The target is large ribosomal subunit protein eL31 (rpl31e) from Aeropyrum pernix.

Target sequence: MPSEGTWVYVVNLRRVYWGRRTRRAIRAVRMVREFVRRHTKADEVVIDNELNNYIWSRSREKPPARVKIIVSIREEEPEEGGERIRKAVVRLAGRKLRPGRYKG

Starting antibody Fv, numbered sequentially along each chain: VH: QVQLQQSGPRLVRPSQTLSLTCAISGDSVSSNSAAWSWIRQSPSRGLEWLGRTYYRSDWYNDYAVSVKSRITVNPDTSRNQFTLQLNSVTPEDTALYYCARHDWDSEGYYFDYWGQGTLVTVSS VL: QSALTQPASVSGSPGQSITISCTGTSSDVGGWNYVSWYQQHPDKAPKVLLYEVSNRPSGVSSRFSGSKSGNTASLTISGLQAEDQADYHCSSYTSDSTYVFGGGTKLTVL

Predicted structure:
Amino acid sequence: MPSEGTWVYVVNLRRVYWGRRTRRAIRAVRMVREFVRRHTKADEVVIDNELNNYIWSRSREKPPARVKIIVSIREEEPEEGGERIRKAVVRLAGRKLRPGRYKG
Amino acid sequence: QVQLQQSGPRLVRPSQTLSLTCAISGDSVSSNSAAWSWIRQSPSRGLEWLGRTYYRSDWYNDYAVSVKSRITVNPDTSRNQFTLQLNSVTPEDTALYYCARHDWDSEGYYFDYWGQGTLVTVSS
Amino acid sequence: QSALTQPASVSGSPGQSITISCTGTSSDVGGWNYVSWYQQHPDKAPKVLLYEVSNRPSGVSSRFSGSKSGNTASLTISGLQAEDQADYHCSSYTSDSTYVFGGGTKLTVL
Repeated sequence: MPSEGTWVYVVNLRRVYWGRRTRRAIRAVRMVREFVRRHTKADEVVIDNELNNYIWSRSREKPPARVKIIVSIREEEPEEGGERIRKAVVRLAGRKLRPGRYKG
Repeated sequence: QVQLQQSGPRLVRPSQTLSLTCAISGDSVSSNSAAWSWIRQSPSRGLEWLGRTYYRSDWYNDYAVSVKSRITVNPDTSRNQFTLQLNSVTPEDTALYYCARHDWDSEGYYFDYWGQGTLVTVSS
Repeated sequence: QSALTQPASVSGSPGQSITISCTGTSSDVGGWNYVSWYQQHPDKAPKVLLYEVSNRPSGVSSRFSGSKSGNTASLTISGLQAEDQADYHCSSYTSDSTYVFGGGTKLTVL
């Protein structure tokens, strides 16, 4: 896994339908967070407000079955001299963006 | 080509409501990839982001803490524009007001198109 | 005042390099890689120079570069030219899903 960079992923959220209706949006956000940790080895995952709002939509419809995300990975050195921290910032990706690594 | 066109200068009295409009061409205010912001500039405060509106399956807003109690940013899909309302203005709200777009489908997360600016003076 | 701290002014001679700093907190510059820099000539709207700390949009000269360490981001302009005389603003995304700007830096080309 490269130390820093930007990637676009598509996350399958279909399993959120297996749980209770009242917890679907919570589970969808959790699935995104777990996906990012697994694929990027991030220590900290921050979900942008736009992505969160998309998943929690006020619509009466089910959460989206798939969501495309942009993940920006940066490594930070803690002041106390611990191990470097991989921080992932996750945003909603546009539908035209293809999965893969991106500049910037 | 995206263009943002703002209304002309405003003179507003203290305690009144400031209303500004930003018309959009070359994009839709309801674009699933864009967000529409108001940013103001004054000699004493420099640039100050005020808030935004955006559509992601529904309409959402984010507002700066400093103005959150007084600000509303609304889309108008029928006219393809968005507006700023700032209540209970004081002379400290005197500034050049810009509207701006950011589009997360583009190269990155920055304000890529700006309106021409609207000078607002709050004076008795 | 401004949420991010920049020097009020800097100056340099043609051909030199100058650096403008932008200091925030762990909630903005330090916590996010969404620092941007804007150039503003008189009576014009700001124009982006750098985004996500160090990336240049198409059409921006490679003379502009950026970096970040801790809570401080830096814009460096190399090979200073007369047309670089302008105001320079930094901005950062915040943990509250908002944006903040620096107070701006007036660059004078001697």

All structures and binding effects described here are computed, not measured.

The first variant changes heavy-chain W to Y at position 104 and light-chain G to D at position 31. Predicted recognition of the target is as poor as in the parent, here the starting design. Neither settles into a reliable pose, so there are no contacts to compare, and the changes are dropped.

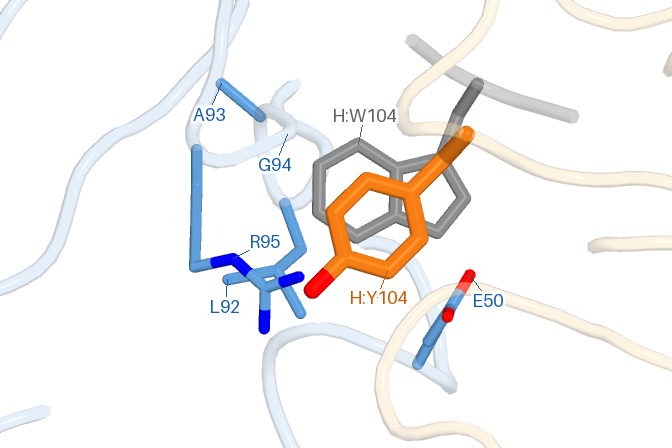
Heavy-chain W to Y at position 104 near target E50 and L92, with the old side chain gray, the new one orange and target residues blue. Here and below, any dashes link polar atoms that lie close in one sampled model; some don't hold up in repeat predictions, and the text doesn't count them.

The next variant changes heavy-chain W to F at position 104 and E to L at position 107, both in CDR-H3. Its modelled bond with the target is stronger than the parent's. A defined pose appears, with F104 against target E50, while L107 rests on target Y102 and hydrogen-bonds through its backbone to target R91. Leucine plausibly suits that aromatic neighbor better than a charged glutamate does, though neither change is isolated. This becomes the parent.

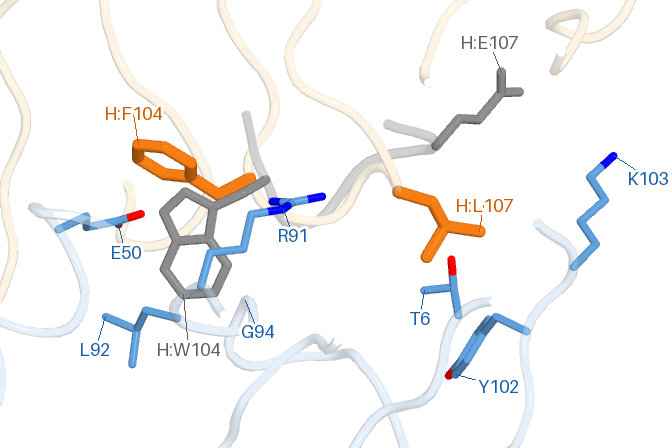
Heavy-chain W to F at position 104 and E to L at position 107, near target E50, R91 and Y102.

Heavy-chain S to Q at position 57, F to K at position 104 and D to Y at position 105 come with light-chain N to Y at position 33 and S to H at position 97. Predicted binding goes down. In the parent, F104 touches target E50, D105 touches target G94, and N33 hydrogen-bonds to target S72. The variant has no dependable pose to show which change is responsible, and the parent stays.

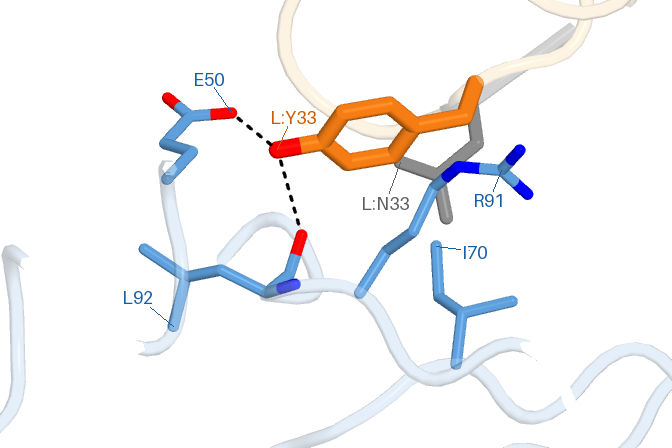
Light-chain N to Y at position 33 near target I70 and R91, with the old binder overlaid on the new pose.

Another variant changes heavy-chain S to D at position 57, F to Y at position 104 and L to E at position 107. Its computed binding underperforms the parent's, and its pose is uncertain. Putting a charge back where leucine lies against target Y102 may contribute. The changes are discarded.

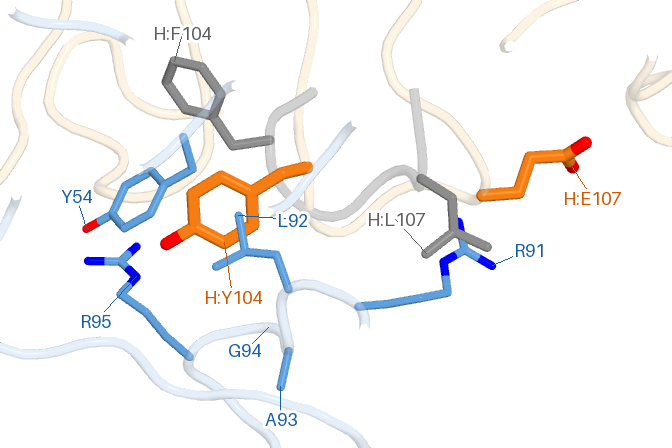
Heavy-chain F to Y at position 104 and L to E at position 107 near target R91 to R95, with the old binder overlaid on the new pose.

Heavy-chain N to D at position 32, F to Y at position 104, S to Y at position 106 and L to F at position 107 join light-chain S to Y at position 95. Predicted recognition is slightly improved. Two previously idle positions engage: D32 forms a salt bridge with target R95, and Y95 lies against target K87 and V89. Y104 keeps the contact with target E50 and adds a hydrogen bond to the target's L92 backbone. F107 spreads over a largely nonpolar target patch of T6, V8, I70, L97 and Y102, and Y106 meets target K96. Both positions lose their backbone bonds to target R91, which may limit the gain. This becomes the parent.

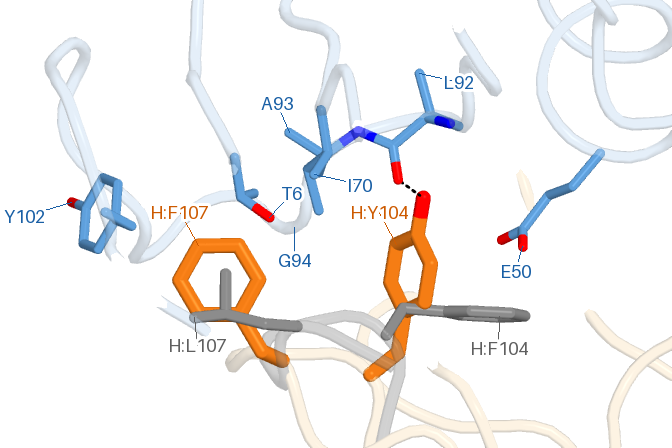
Heavy-chain L to F at position 107 and F to Y at position 104, near target E50, I70, L92 and Y102.

Heavy-chain Y to N at position 60, D to K at position 105 and Y to L at position 106 come with light-chain Y to W at position 34. The modelled bond is weaker than the parent's, and no clear pose remains. In the parent, Y60 hydrogen-bonds to the target's N53 backbone, Y34 bonds to target R91, and D105 forms a salt bridge with target K96. A lysine could turn that attraction into repulsion, but any of the changes may be responsible. None is kept.

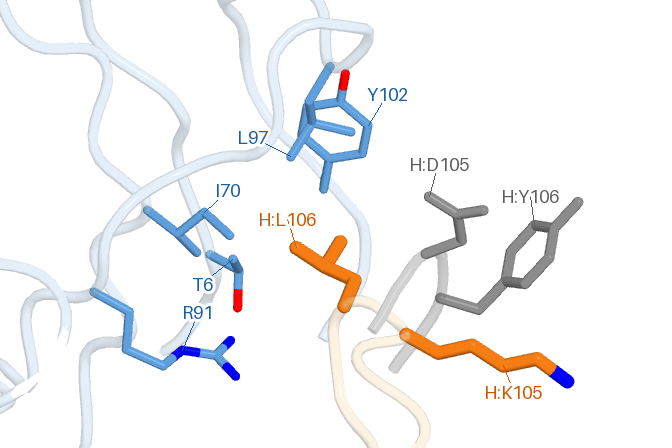
Heavy-chain Y to L at position 106 and D to K at position 105 near target I70, R91 and L97, with the old binder overlaid on the new pose.

Next, heavy-chain S to D at position 33 and Y to S at position 106 accompany light-chain N to D at position 55. Predicted binding stays about the same. D33 hydrogen-bonds to the target's R95 backbone and D55 pairs with target K103, but S106 no longer reaches target K96. Gains and losses may cancel, and the parent stays.

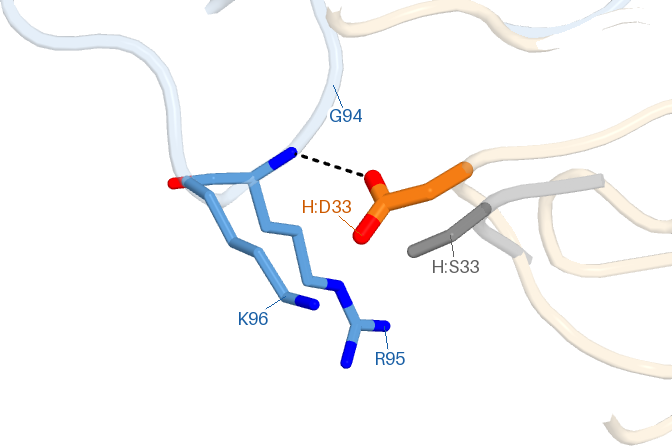
Heavy-chain S to D at position 33 near target G94, R95 and K96.

Heavy-chain S to N at position 37 and Y to S at position 106 join light-chain N to D at position 33, S to T at position 36 and Y to W at position 99. This variant's computed binding outperforms the parent's. In CDR-L1, D33 replaces a hydrogen bond to target R74 with a salt bridge, a plausible benefit of placing an acid beside arginine. S106 regains its backbone bond to target R91. N37, T36 and W99 make no lasting target contact, so any contribution from them is probably indirect. This becomes the parent.

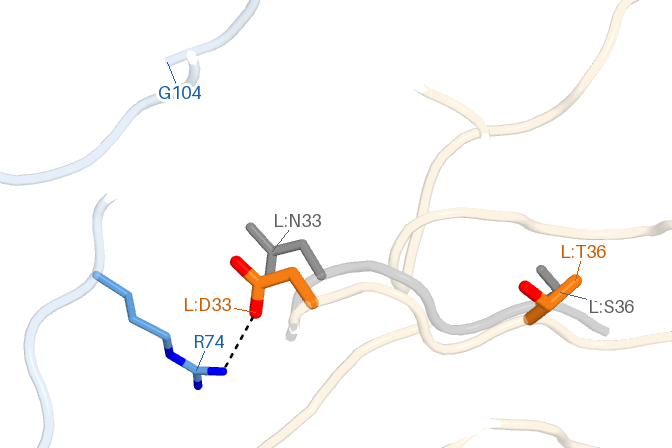
Light-chain N to D at position 33 and S to T at position 36, with target R74 and G104.

Another variant changes heavy-chain N to S at position 37 and S to E at position 106. Predicted recognition is slightly poorer. E106 keeps the backbone bond to target R91, but its charge finds no partner, and heavy-chain Y104 loses a backbone bond to target G94. Position 37 stays out of contact. The parent is retained.

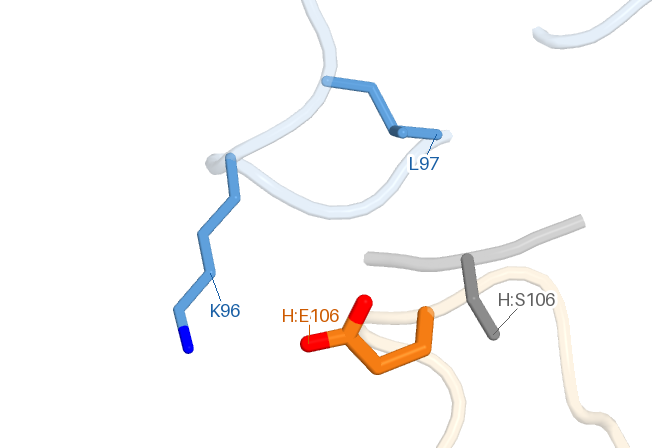
Heavy-chain S to E at position 106 near target K96 and L97.

Heavy-chain N to S at position 37 is then combined with D to N at position 105 and S to P at position 106. The modelled bond is slightly weaker. P106 reaches target I70, L97 and Y102, but position 105 trades hydrogen bonds to the target's R95 and K96 backbone for one to R91. Heavy-chain Y104 again loses its bond to target G94. These losses may outweigh the new packing, and the parent stays.

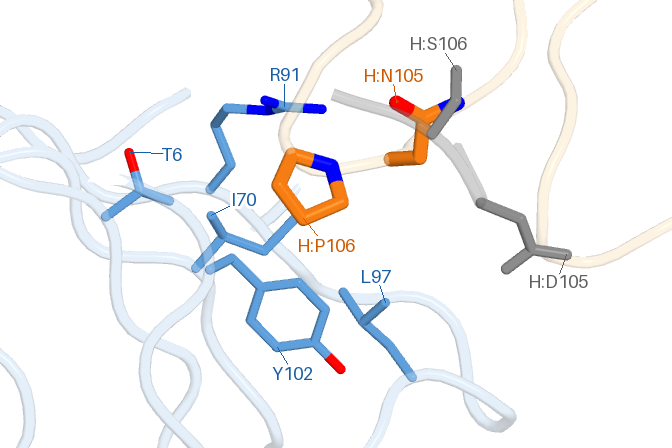
Heavy-chain D to N at position 105 and S to P at position 106 near target I70, R91 and Y102, with the old binder overlaid on the new pose.

Heavy-chain N to S at position 37 is next paired with light-chain S to D at position 27. Predicted binding goes down slightly. Neither position steadily touches the target before or after, so the contacts do not explain the result. Both changes are dropped.

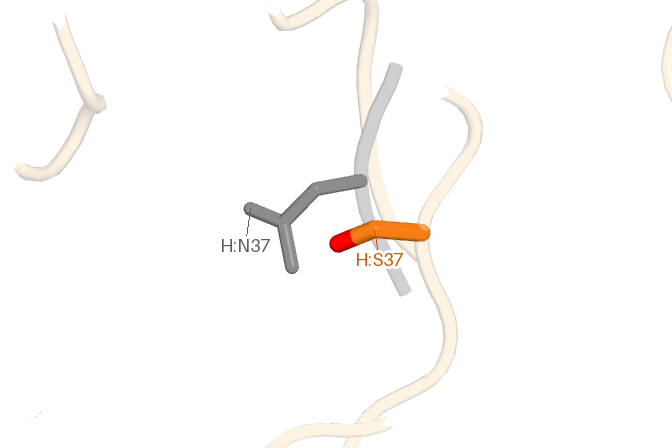
Heavy-chain N to S at position 37, with no target residue close enough to draw.

The following variant changes heavy-chain Y to H at position 54 and D to F at position 105. Its computed binding underperforms the parent's. H54 adds a hydrogen bond to target E50. F105 lies against target K96 and L97, but its ring cannot make aspartate's hydrogen bonds to the target's R95 and K96 backbone. That loss, along with a broken salt bridge between heavy-chain R52 and target E50, may explain the decline. The parent stays.

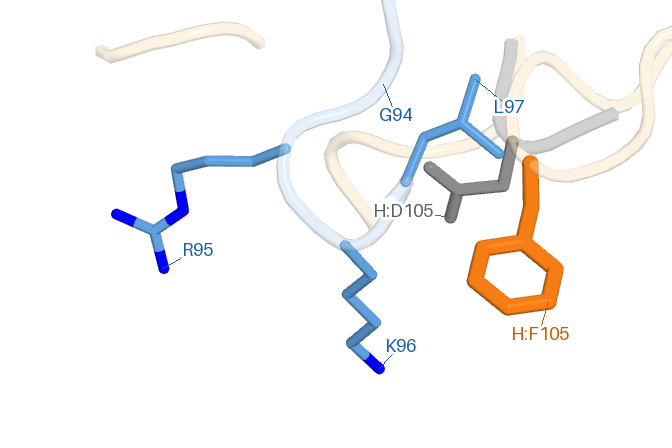
Heavy-chain D to F at position 105 near target R95, K96 and L97.

Heavy-chain N to S at position 37 and S to L at position 106 accompany light-chain E to Y at position 52. Predicted recognition is improved. L106 settles onto target T6, I70, L97 and Y102, and heavy-chain Y104 picks up a backbone bond to target R91. Y52 exchanges a salt bridge with target K103 for contact with target G104. Covering the nonpolar patch with leucine is a likely source of the gain, though that change is not isolated. This becomes the parent.

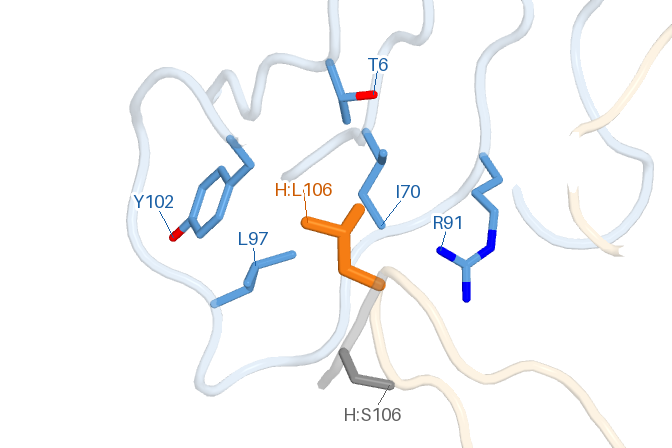
Heavy-chain S to L at position 106 near target T6, I70, L97 and Y102.

Heavy-chain F to W at position 107 is tried alone. The modelled bond is about as strong as the parent's. The larger ring keeps contact with target K103 and G104 and adds T6 and Y102, while heavy-chain L106 loses target T6. The two side chains may simply be competing for the same surface. Phenylalanine stays.

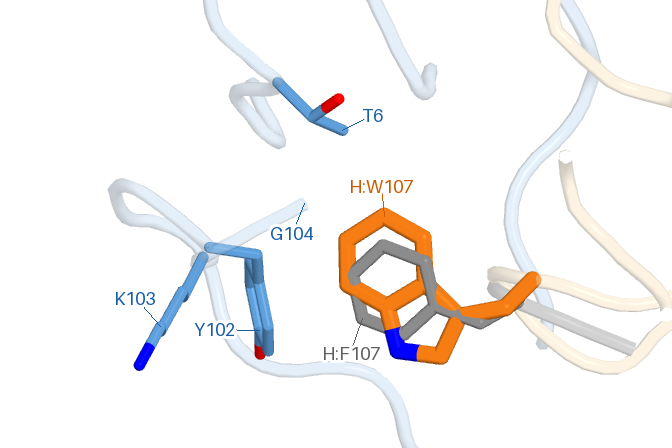
Heavy-chain F to W at position 107 near target T6, Y102, K103 and G104.

Another variant changes heavy-chain S to D at position 57 and Y to W at position 109. Predicted binding probably goes down. D57 gains hydrogen bonds to target Y54 and S59. W109 still rests on target R91 but lacks tyrosine's hydroxyl and loses the bond to target E50. Heavy-chain Y54 and Y60 also lose their bonds to target N53, which may add to the cost. The parent stays.

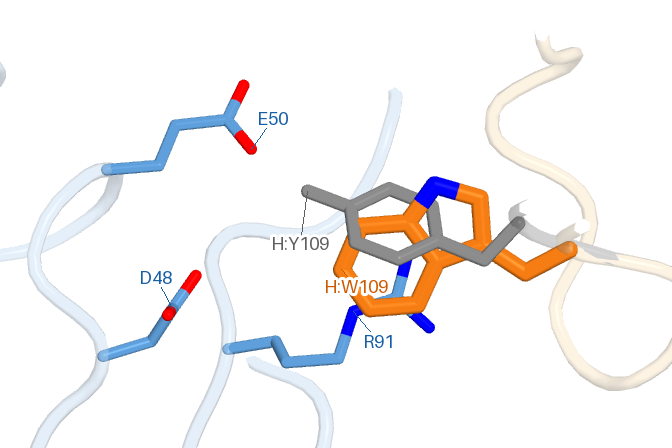
Heavy-chain Y to W at position 109 near target D48, E50 and R91.

Heavy-chain R to F at position 56 and Y to N at position 104 come with light-chain Y to S at position 93. Computed binding underperforms the parent's. F56 touches target Y54, L92 and R95 but cannot form arginine's salt bridge with target E50. The shorter N104 also loses target E50, and S93 no longer reaches target D48. Each change removes a partner from these two acids, which plausibly explains the result. None is kept.

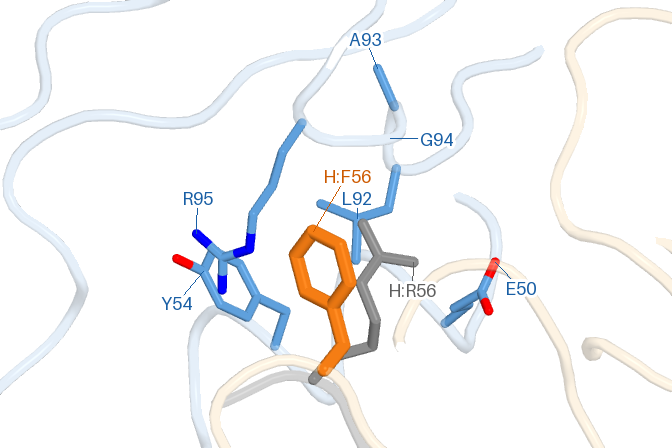
Heavy-chain R to F at position 56 near target E50, Y54, L92 and R95.

The best design overall is the last parent: VH: QVQLQQSGPRLVRPSQTLSLTCAISGDSVSSDSAAWSWIRQSPSRGLEWLGRTYYRSDWYNDYAVSVKSRITVNPDTSRNQFTLQLNSVTPEDTALYYCARHDYDLFGYYFDYWGQGTLVTVSS VL: QSALTQPASVSGSPGQSITISCTGTSSDVGGWDYVTWYQQHPDKAPKVLLYYVSNRPSGVSSRFSGSKSGNTASLTISGLQAEDQADYHCSSYTYDSTWVFGGGTKLTVL

Relative to the start, it carries heavy-chain D32, Y104, L106 and F107 and light-chain D33, T36, Y52, Y95 and W99. Its predicted binding is far better than the starting design's, although the modelled interface is still weak.

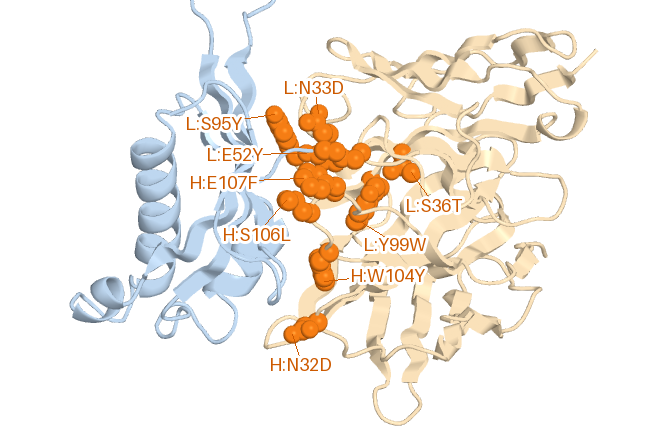
The final complex, with the target pale blue, the binder pale orange and side chains that differ from the start as orange spheres.

The predictions favor a CDR-H3 with nonpolar side chains at heavy-chain positions 106 and 107, with leucine covering target T6, I70, L97 and Y102, and an aromatic ring beside target K103 and G104. They favor acids at heavy-chain position 32 and light-chain position 33, facing target R95 and R74. The target's own acids appear to need polar partners: heavy-chain R56, Y104 and Y109 for E50, and light-chain Y93 and S97 for D48. Other tyrosines combine packing with hydrogen bonding, including heavy-chain Y60 at target N53, light-chain Y34 at target R91 and light-chain Y95 at target K87 and V89.

The predictions disfavor variants that strip partners from target D48 and E50, put glutamate at heavy-chain position 106 or 107, or replace heavy-chain D105, especially with a basic or aromatic residue. Because nearly all changes come in groups, these preferences for individual positions remain inferences.